Designing an antibody Fv against a Streptomycetaceae peptidase inhibitor

Target, a peptidase inhibitor from Streptomycetaceae: MTTGFFGAALALAPAAQAGAASATGYDNCASGWICFYSEKDGGGQKCQWSGNSTDTRSQCSWMRAGTNTRSVYNHTGSRFHYYHGINYTNRIGSTTAGNRGNLAGTYTIGSLCAGSCPG

Starting Fv, with heavy (H:) and light (L:) chains each numbered sequentially: VH: QVQLVQSGAEVKKPGASVKVSCKASGYTSTYDKISWVRQAPGQGIEWMGWILADGTLTNYAQKVQGRVTMTTDRSTSTAYMDLRSLRSDDTAVYYCARDENSEDPADSVSYALDVWGQGTTVTVSS VL: DVVMTQSPLSLPVTLGQPASISCRSSQSLLDFDGNSYLNWFQQRPGQSPRRLIYKASNRASGVPDRFSGSGSGTDFTLKISRVEAEDVGFYYCMQDYETPLTFGGGTKVEIK

Predicted starting complex, target first:
């Protein structure tokens, strides 16, 4: 494996860079994506979409594990609606284009839809 | 309180370009949008597009697509609107305006155009 | 694009009397969150527009309670319960349900 080539296990443990490069505060949400986070203020684990999803849990391991979504950044040009259930059932709310912040409630997200969405 | 202060009036010939600036004071949010709208003399208001305050995403109205570029400078809290290939029917007062986003993203609503600049008159004449 | 139609285009009023302005959208502005994304703006002579009403019926901060908005979906009304001299100017409805943001043609309110 790569350790045999370099003997540089030290390069695999850049502790200062890992701590400094952590995904705190929404910096890892590139434009064109809506990003959901398992911690407040864009922290913890992230899952992201650029369009509709009828089942976010099939695409996001921590949502599948039942971890609540704690923050959101909609870095897209469209409003996104999100739902507890799959296939746009049991609506939670929506986040407008460019908006971000902490989610006040306990949210398990199952689907999401951009723009004009079924109710 | 947020205030938007725009650059001064411009007189241009057809085919030229104009760049209007919009400086925010008291402004702290990177996720607000800055919209640009215009109002021709004696006419209503036409939306031209918006840019995120951090400059990372734009949305242009189809009528001006291809002739407009919107940018921001985070270090000076200034947004810019550059309109190229001017025509006489581009004569208007140009406004920047801010969308204030709601505090709760799960109850997110657009508070579109809640703060307006003073306007910049652009006159395009041959 | 959502077309916004205002009426009347001109509204001469007597001081102290009510005024009413209508706005109709070419498609519903009602989101499934229960809100209609319709705004009202006032533009006094020589000034920038100022937001009066958002989400059809909510007064913006600092707006006098003589201004009220009503309606849902496609039909909306701005009312001024008792017109004051400072209310002279143009009034515009605007939808922010979807881009492009679109405005009504405006209503000129003036004292007769």
């Amino acid at each position: 494996m790569t350790t045999g080539f370099f003997g540089a296990a030290l390069a695999l443990a850049p502790a200062a860079q890992a701590g400094a490069a952590s995904a705190t505060g929404y910096d890892n949400c590139a434009s064109g994506w809506i990003c959901f986070y398992s911690e407040k203020d864009g922290g913890g684990q992230k899952c992201q979409w650029s369009g509709n999803s009828t089942d976010t849990r099939s695409q996001c391991s921590w949502m599948r594990a039942g971890t609540n979504t704690r923050s959101v950044y909609n870095h897209t040009g469209s409003r996104f609606h999100y739902y507890h259930g799959i296939n746009y059932t049991n609506r939670i709310g929506s986040t407008t284009a460019g908006n971000r912040g902490n989610l006040a409630g306990t949210y398990t997200i199952g689907s999401l839809c951009a723009g004009s969405c079924p109710g | 309180q947020v205030q938007l202060v725009q650059s001064g009036a411009e007189v241009k010939k057809p085919g030229a370009s104009v760049k209007v600036s919009c400086k925010a004071s008291g402004y702290t949010s990177t996720y607000d949008k800055i919209s640009w709208v215009r109002q021709a003399p004696g006419q209503g208001i036409e939306w031209m597009g918006w840019i995120l305050a951090d400059g990372t995403l734009t949305n242009y109205a189809q009528k001006v697509q291809g002739r407009v570029t919107m940018t921001t400078d985070r270090s000076t809290s200034t947004a810019y609107m550059d309109l190229r290939s001017l025509r006489s029917d581009d004569t208007a007062v140009y406004y920047c305006a801010r969308d204030e986003n709601s505090e709760d993203p799960a109850d997110s609503v657009s508070y579109a155009l809640d703060v307006w600049g003073q306007g910049t008159t652009v006159t395009v004449s041959s | 694009d959502v077309v916004m139609t205002q009426s009347p285009l001109s509204l001469p009023v007597t001081l102290g009397q009510p005024a009413s302005i209508s706005c109709r959208s070419s498609q519903s502005l009602l989101d499934f969150d229960g809100n209609s994304y319709l705004n009202w703006f006032q533009q006094r002579p020589g000034q920038s527009p100022r937001r009066l009403i958002y989400k059809a019926s909510n007064r913006a901060s600092g707006v006098p309670d003589r201004f009220s908005g009503s309606g849902s979906g496609t039909d909306f009304t701005l009312k001024i319960s008792r017109v004051e001299a400072e209310d002279v100017g143009f009034y515009y409805c605007m939808q922010d349900y979807e881009t492009p943001l679109t405005f009504g043609g405006g209503t000129k309110v003036e004292i007769k």

All structures and outcomes here come from computer prediction rather than measurement, so real binding may differ.

Round 1. Is the variant with H:lysine 33 to asparagine and H:aspartate 54 to tryptophan a gain, a loss or neutral for binding? Prediction: a loss. The edits remove a positive charge from CDR-H1 and trade a negative charge in CDR-H2 for a bulky ring. Neither this variant nor the starting design has a reliable placement on the target, so contacts cannot explain the result. The starting design remains the baseline.

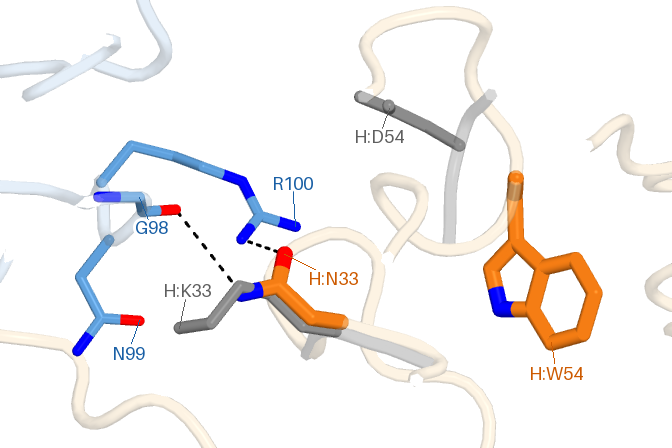
H:lysine 33 to asparagine and H:aspartate 54 to tryptophan, with the old binder laid onto the new pose, showing old side chains in gray, new ones in orange and target Gly98, Asn99 and Arg100 in blue. Here and below, any dashes link polar atoms that lie close in one sampled model; the text counts only contacts that most of the models share.

Round 2. Do H:leucine 57 to valine and L:aspartate 31 to asparagine tend to improve or spoil binding? Prediction: they tend to spoil it. Valine shortens a hydrophobic side chain in CDR-H2, and asparagine removes a charge from CDR-L1. The docking is still uncertain, which leaves no contacts to reason from. Both edits are dropped.

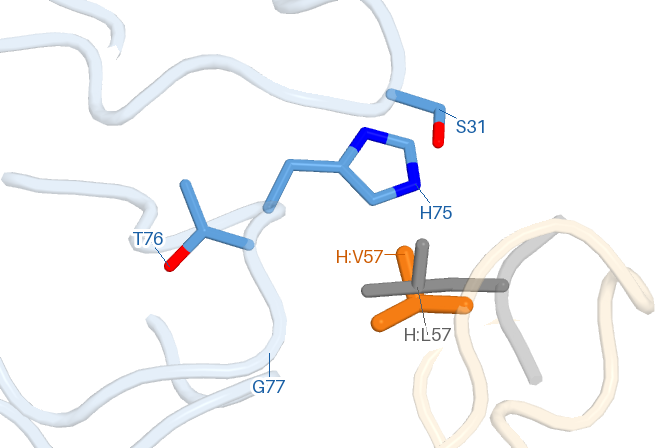
H:leucine 57 to valine, with target Ser31, His75, Thr76 and Gly77.

Round 3. Is the variant with H:leucine 57 to serine and H:serine 110 to tyrosine an improvement or a regression over the baseline? Prediction: a regression. The CDR-H2 position becomes small and polar, while CDR-H3 gains an aromatic ring. Again the Fv finds no dependable position on the target, so the cause is unclear, and the baseline stays.

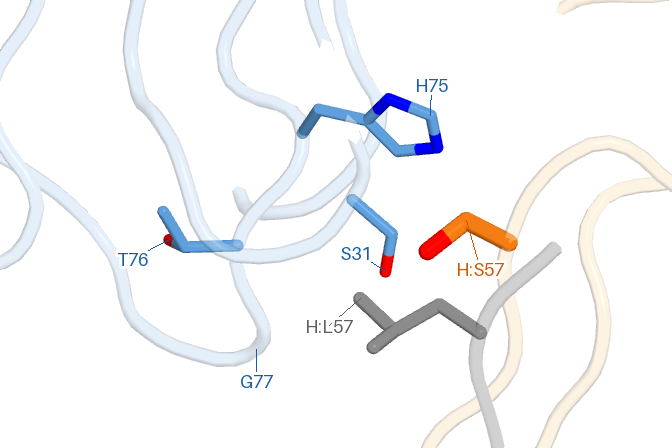
H:leucine 57 to serine, with target Ser31, His75, Thr76 and Gly77.

Round 4. Do H:glutamate 103 to proline, H:proline 105 to lysine and L:phenylalanine 32 to valine strengthen or weaken binding? Prediction: they strengthen it greatly. The Fv now docks in a credible way. In CDR-H3, H:Pro103 forms a main-chain hydrogen bond with the backbone of target Asn102, and H:Lys105 just grazes that residue. In CDR-L1, L:Val32 rests against target Arg91. Proline restricts a backbone, so moving it may let CDR-H3 line up with the target's strand, and valine may fit where phenylalanine was too bulky. No single edit can take the credit, and all three enter the baseline.

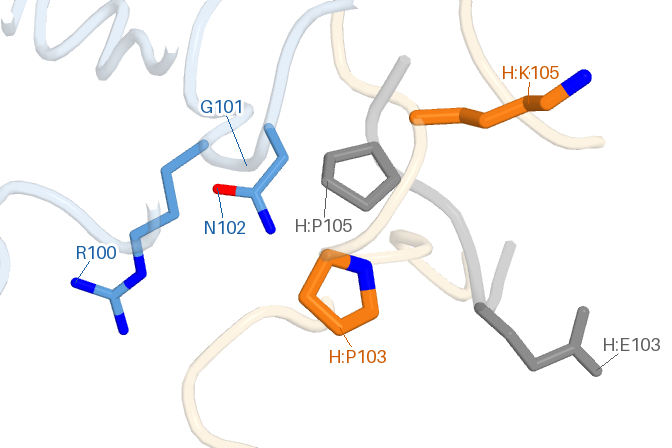
H:glutamate 103 to proline and H:proline 105 to lysine, with target Arg100, Gly101 and Asn102 and the old binder laid onto the new pose.

Round 5. How would you label H:leucine 52 to tyrosine with H:leucine 57 to alanine: gain, loss or neutral? Prediction: a large loss. In the baseline, these CDR-H2 leucines lie against the target, H:Leu52 at Gly98 and H:Leu57 at His75 and Thr76. With the edits, the Fv no longer docks reliably. A tyrosine may be too large for the close approach to glycine, and alanine may leave a gap, but the two effects cannot be separated. Both leucines stay.

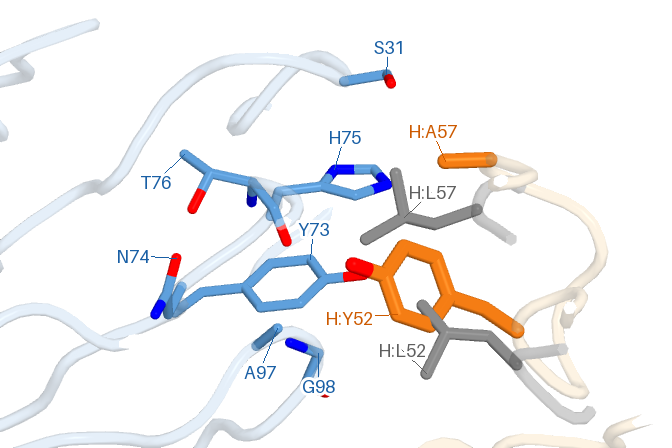
H:leucine 52 to tyrosine and H:leucine 57 to alanine, with target residues including His75, Thr76, Ala97 and Gly98.

Round 6. Would you expect H:proline 103 to glutamine and H:aspartate 104 to asparagine to improve or spoil binding? Prediction: they seem to do neither. H:Gln103 has no lasting contact with the target, but H:Asn104 takes over the backbone hydrogen bond to target Asn102, which H:Asp104 only brushed. H:Tyr31 also comes to lie against target Tyr73. The main-chain pairing shifts along by a residue and survives, which may explain the even result. The baseline is unchanged.

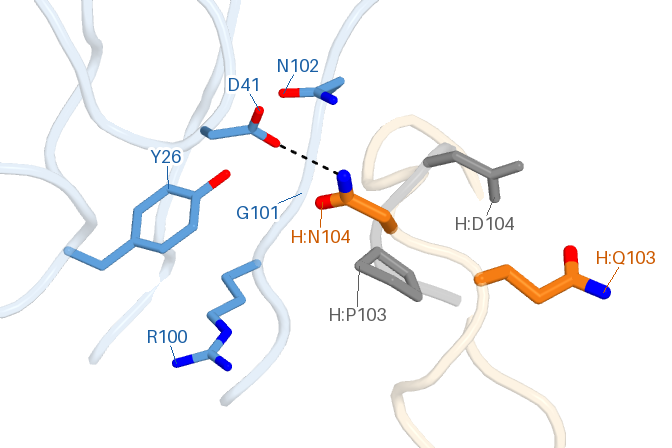
H:proline 103 to glutamine and H:aspartate 104 to asparagine, with target residues including Arg100, Gly101 and Asn102.

Round 7. For binding, are H:valine 109 to leucine and L:tyrosine 97 to asparagine a step forward or back? Prediction: a step back. H:Val109 has no consistent contact, and the longer leucine only skims target Thr96. In CDR-L3, L:Asn97 keeps the tyrosine's hydrogen bond to target Arg79, since that bond uses the binder's backbone. Elsewhere, H:Lys33 and H:Asn101 stop lying against target Gly98 and Asn99, respectively, while new contacts form with target Tyr73, Thr96 and Tyr107. The looser fit around Gly98 and Asn99 may matter more, but the contacts do not settle it. Neither edit is kept.

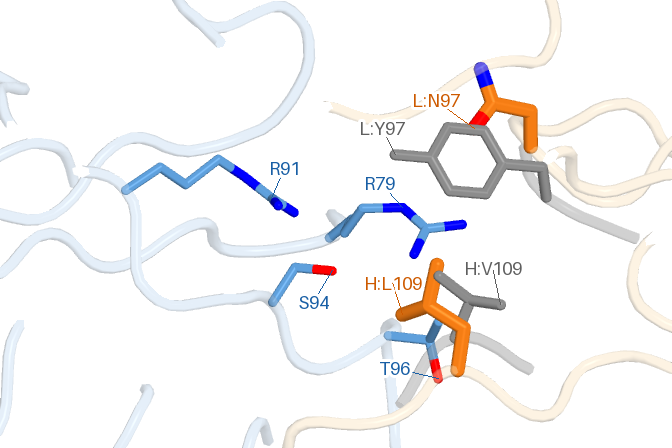
H:valine 109 to leucine and L:tyrosine 97 to asparagine, with target Arg79, Arg91, Ser94 and Thr96.

Round 8. Is binding stronger or weaker with H:tyrosine 31 to leucine and H:aspartate 107 to glutamate? Prediction: neither; it stays about the same. In CDR-H1, leucine leans on target Arg100 as tyrosine did. In CDR-H3, the longer acid keeps target Leu103, gives up Tyr82 and reaches Tyr107 with a hydrogen bond. H:Ser108 gains a main-chain bond to target Ser94, but H:Lys33 loses its hold on target Gly98 and Asn99, and H:Pro103 its bond to target Asn102. These trades appear to cancel, and the baseline stands.

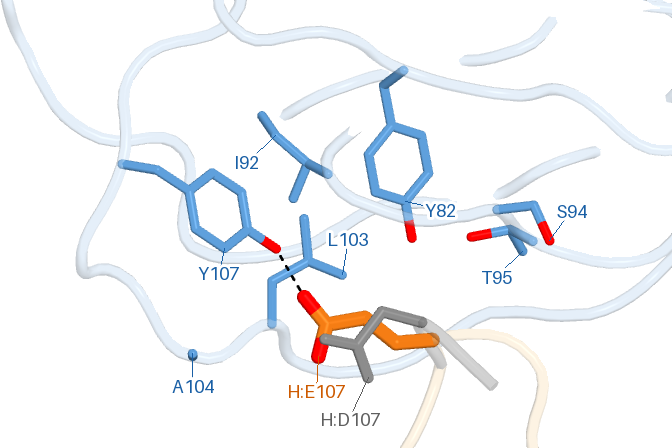
H:aspartate 107 to glutamate, with target residues including Tyr82, Ser94, Leu103 and Tyr107.

Round 9. Gain, loss or neutral: what do H:serine 102 to aspartate and H:valine 109 to threonine do for binding? Prediction: a gain. H:Ser102 makes slight contact with target Arg100, and the aspartate makes slight contact with both Arg100 and Gly101. H:Thr109 hydrogen-bonds through its backbone to target Arg79, where valine had no regular partner. H:Lys33 no longer rests on target Gly98. An acid near one arginine and a polar residue near another plausibly suit this surface, although H:Asp102 forms no salt bridge. Both edits join the baseline.

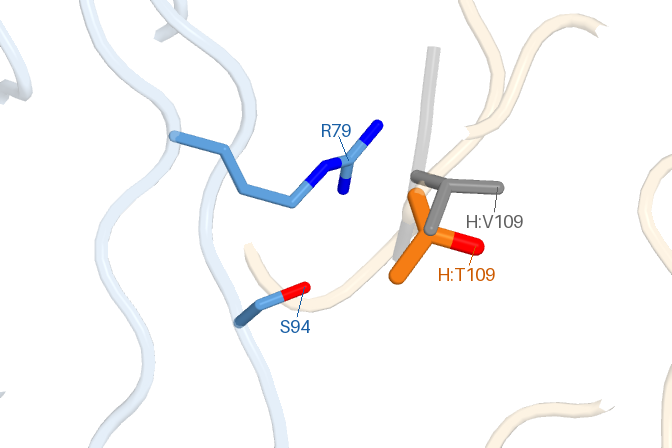
H:valine 109 to threonine, with target Arg79 and Ser94.

Round 10. Do H:proline 103 to glutamate and L:valine 32 to serine tend to help or harm binding? Prediction: they seem to do neither. H:Glu103 keeps the backbone bond to target Asn102, lies along target Arg100 and forms a salt bridge with it. L:Ser32 stays against target Arg91 and adds a hydrogen bond to the backbone of Ile92. Exposed polar bonds compete with water, which may be why they bring no net benefit. Since glutamate is the starting residue at H:103, proline appears not to be essential in this setting. The baseline keeps H:Pro103 and L:Val32.

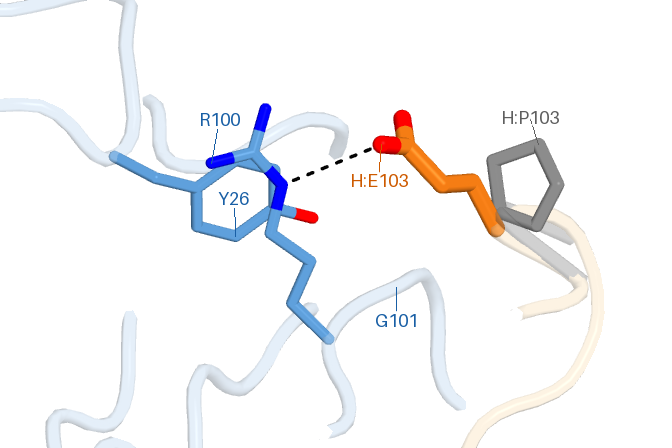
H:proline 103 to glutamate, with target Tyr26, Arg100 and Gly101.

Round 11. Is the variant with H:asparagine 101 to aspartate, H:proline 103 to asparagine and L:valine 32 to glutamate an improvement or a regression? Prediction: a large regression. H:Asn101 nestles against target Asn99 and Arg100 and hydrogen-bonds to the Arg100 backbone, whereas aspartate holds none of this. Unlike asparagine, its side chain cannot donate a hydrogen bond, a possible reason. H:Asn103 loses the main-chain bond to target Asn102 and keeps only faint contacts. L:Glu32 lies against target Arg91 and Gly119 without a salt bridge. CDR-H3 seems to lose its grip on the strand, and all three edits are discarded.

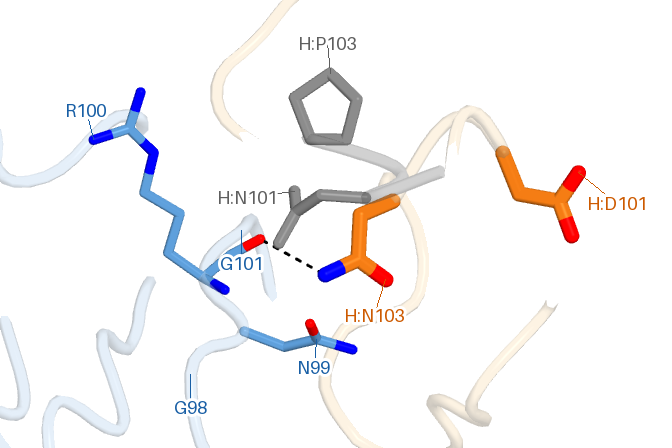
H:asparagine 101 to aspartate and H:proline 103 to asparagine, with target Gly98, Asn99, Arg100 and Gly101.

Round 12. Should H:lysine 33 to glycine and H:threonine 56 to alanine strengthen or weaken binding? Prediction: they weaken it. H:Lys33 hydrogen-bonds to target Asn99 and the backbone of Ala97, and glycine has no side chain to replace those bonds. In CDR-H2, H:Thr56 bonds to target His75 and, through its own backbone, to Ser31, while alanine merely brushes Tyr73 and His75. H:Thr109 also loses its bond to target Arg79. New contacts with target Ser94, Gly98 and Asn102 apparently fail to make up for the missing polar anchors. The baseline holds.

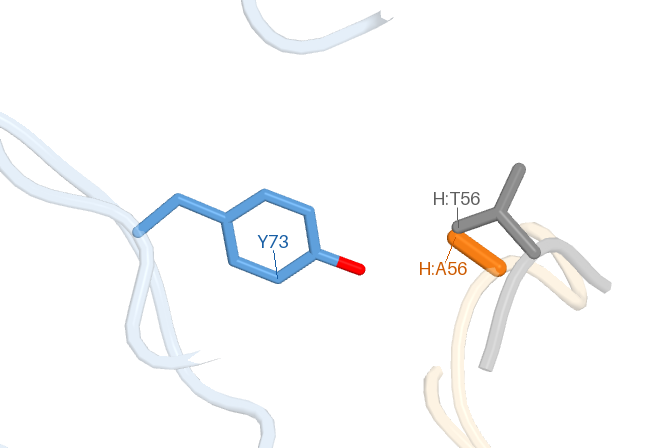
H:threonine 56 to alanine, with target Tyr73 and the old binder laid onto the new pose.

Round 13. Which label, gain, loss or neutral, fits H:threonine 56 to glycine, H:aspartate 102 to serine and H:proline 103 to aspartate? Prediction: a large loss. H:Gly56 keeps the backbone bond to target Ser31 but has no hydroxyl for His75. H:Ser102, a return to the starting residue, only skims target Arg100. H:Asp103 loses the main-chain bond to target Asn102 and makes no salt bridge like the one the longer glutamate formed. H:Tyr31 gains a hydrogen bond to target Asp27. Losing the His75 and Asn102 bonds together is a likely cause, and no edit is retained.

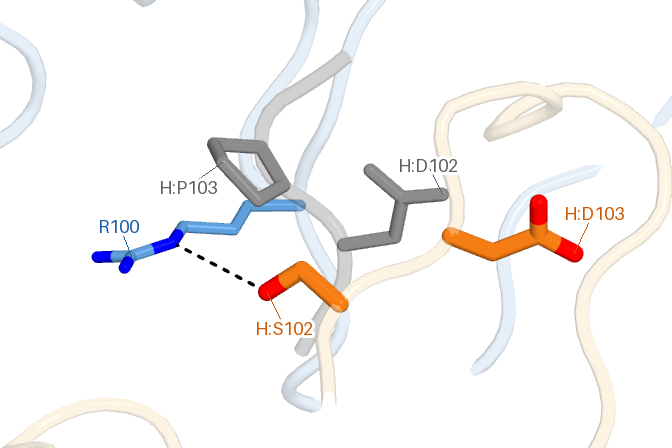
H:aspartate 102 to serine and H:proline 103 to aspartate, with target Arg100 and the old binder laid onto the new pose.

Round 14. Are H:leucine 57 to tyrosine and H:tyrosine 111 to leucine likely to improve or spoil binding? Prediction: they spoil it badly. H:Tyr57 covers target His75 and Thr76 as leucine did, reaches Gly98 and bonds to the backbones of Thr76 and Gly77. Its neighbors, however, lose their partners on the target: H:Leu52 loses Gly98, H:Thr56 loses His75 and H:Asn59 loses Gly77. In CDR-H3, H:Leu111 gives up the tyrosine's packing and hydrogen bond with target Thr96. Contacts appear elsewhere, including a salt bridge from H:Asp54 to target Arg100. Crowding in CDR-H2, the loss at Thr96, or both may outweigh these additions. The baseline stays.

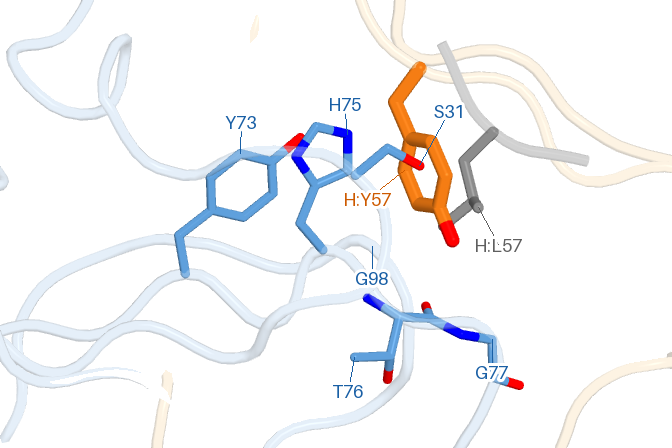
H:leucine 57 to tyrosine, with target residues including His75, Thr76, Gly77 and Gly98.

Round 15. Compared with the baseline, is the variant with H:serine 29 to phenylalanine and H:leucine 52 to isoleucine better or worse for binding? Prediction: better. Neither residue at H:29 keeps contact with the target, and H:Ile52 sits on target Gly98 just as leucine did, so the contacts do not explain the gain. Phenylalanine is common at this CDR-H1 position and may brace the loop from within, while isoleucine may fit slightly differently. Both edits are carried forward.

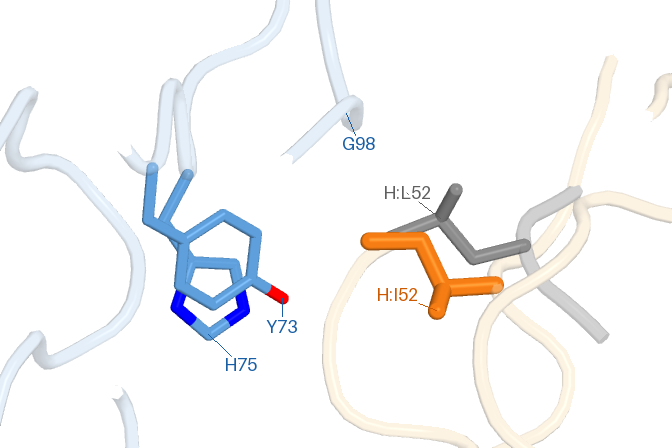
H:leucine 52 to isoleucine, with target Tyr73, His75 and Gly98.

Round 16. Do H:threonine 56 to serine and H:glutamate 100 to tyrosine make binding stronger or weaker? Prediction: stronger. Serine retains the hydroxyl, and with it the hydrogen bond to target His75 that alanine and glycine lacked. In CDR-H3, H:Glu100 has no stable contact, and tyrosine only just reaches target Asn99. Removing an unpaired charge may help, but the contacts change too little to show why. Both edits enter the baseline.

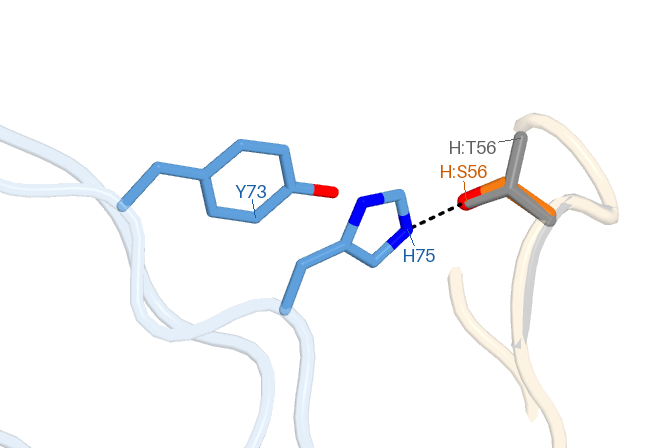
H:threonine 56 to serine, with target Tyr73 and His75.

The best design overall combines the edits of rounds 4, 9, 15 and 16. It is predicted to bind far better than the start, with a confidently modelled interface.

Final Fv: VH: QVQLVQSGAEVKKPGASVKVSCKASGYTFTYDKISWVRQAPGQGIEWMGWIIADGSLTNYAQKVQGRVTMTTDRSTSTAYMDLRSLRSDDTAVYYCARDYNDPDKADSTSYALDVWGQGTTVTVSS VL: DVVMTQSPLSLPVTLGQPASISCRSSQSLLDVDGNSYLNWFQQRPGQSPRRLIYKASNRASGVPDRFSGSGSGTDFTLKISRVEAEDVGFYYCMQDYETPLTFGGGTKVEIK

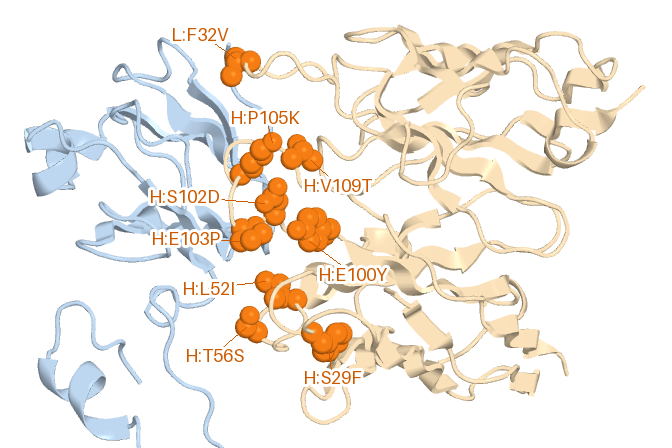
The whole final complex, with the target in pale blue, the binder in pale orange and side chains that differ from the start as orange spheres.

What does this target want from a binder? Because the edits came in groups, each preference is an inference. The predictions favor a CDR-H3 that pairs backbone to backbone with target Asn102, here through H:Pro103 and H:Ala106. They favor an amide at H:101 for target Asn99 and Arg100, an acid at H:107 near target Leu103 and Tyr107, and a small polar residue at H:109 for target Arg79.

In the other heavy-chain loops, they favor lysine at H:33 for target Ala97 and Asn99, tyrosine or leucine at H:31 against target Arg100, and a hydroxyl at H:56 for target His75. Medium aliphatic side chains suit H:52 and H:57, over target Gly98, His75 and Thr76, with H:Trp50 covering target Ala97 and Gly98 and H:Asn59 bonding to the Gly77 backbone. On the light chain, L:Asp31 forms a salt bridge with target Arg91, a small residue at L:32 lies against that arginine, and L:Asp96 and L:Tyr97 engage target Arg79.

The predictions disfavor variants that put tyrosine at H:52 or H:57, shrink H:57, strip the polar groups from H:33 or H:56, replace H:Tyr111, or place aspartate at H:101 or a short polar side chain at H:103. They give little reason to add hydrogen bonds or salt bridges at the cost of the existing fit.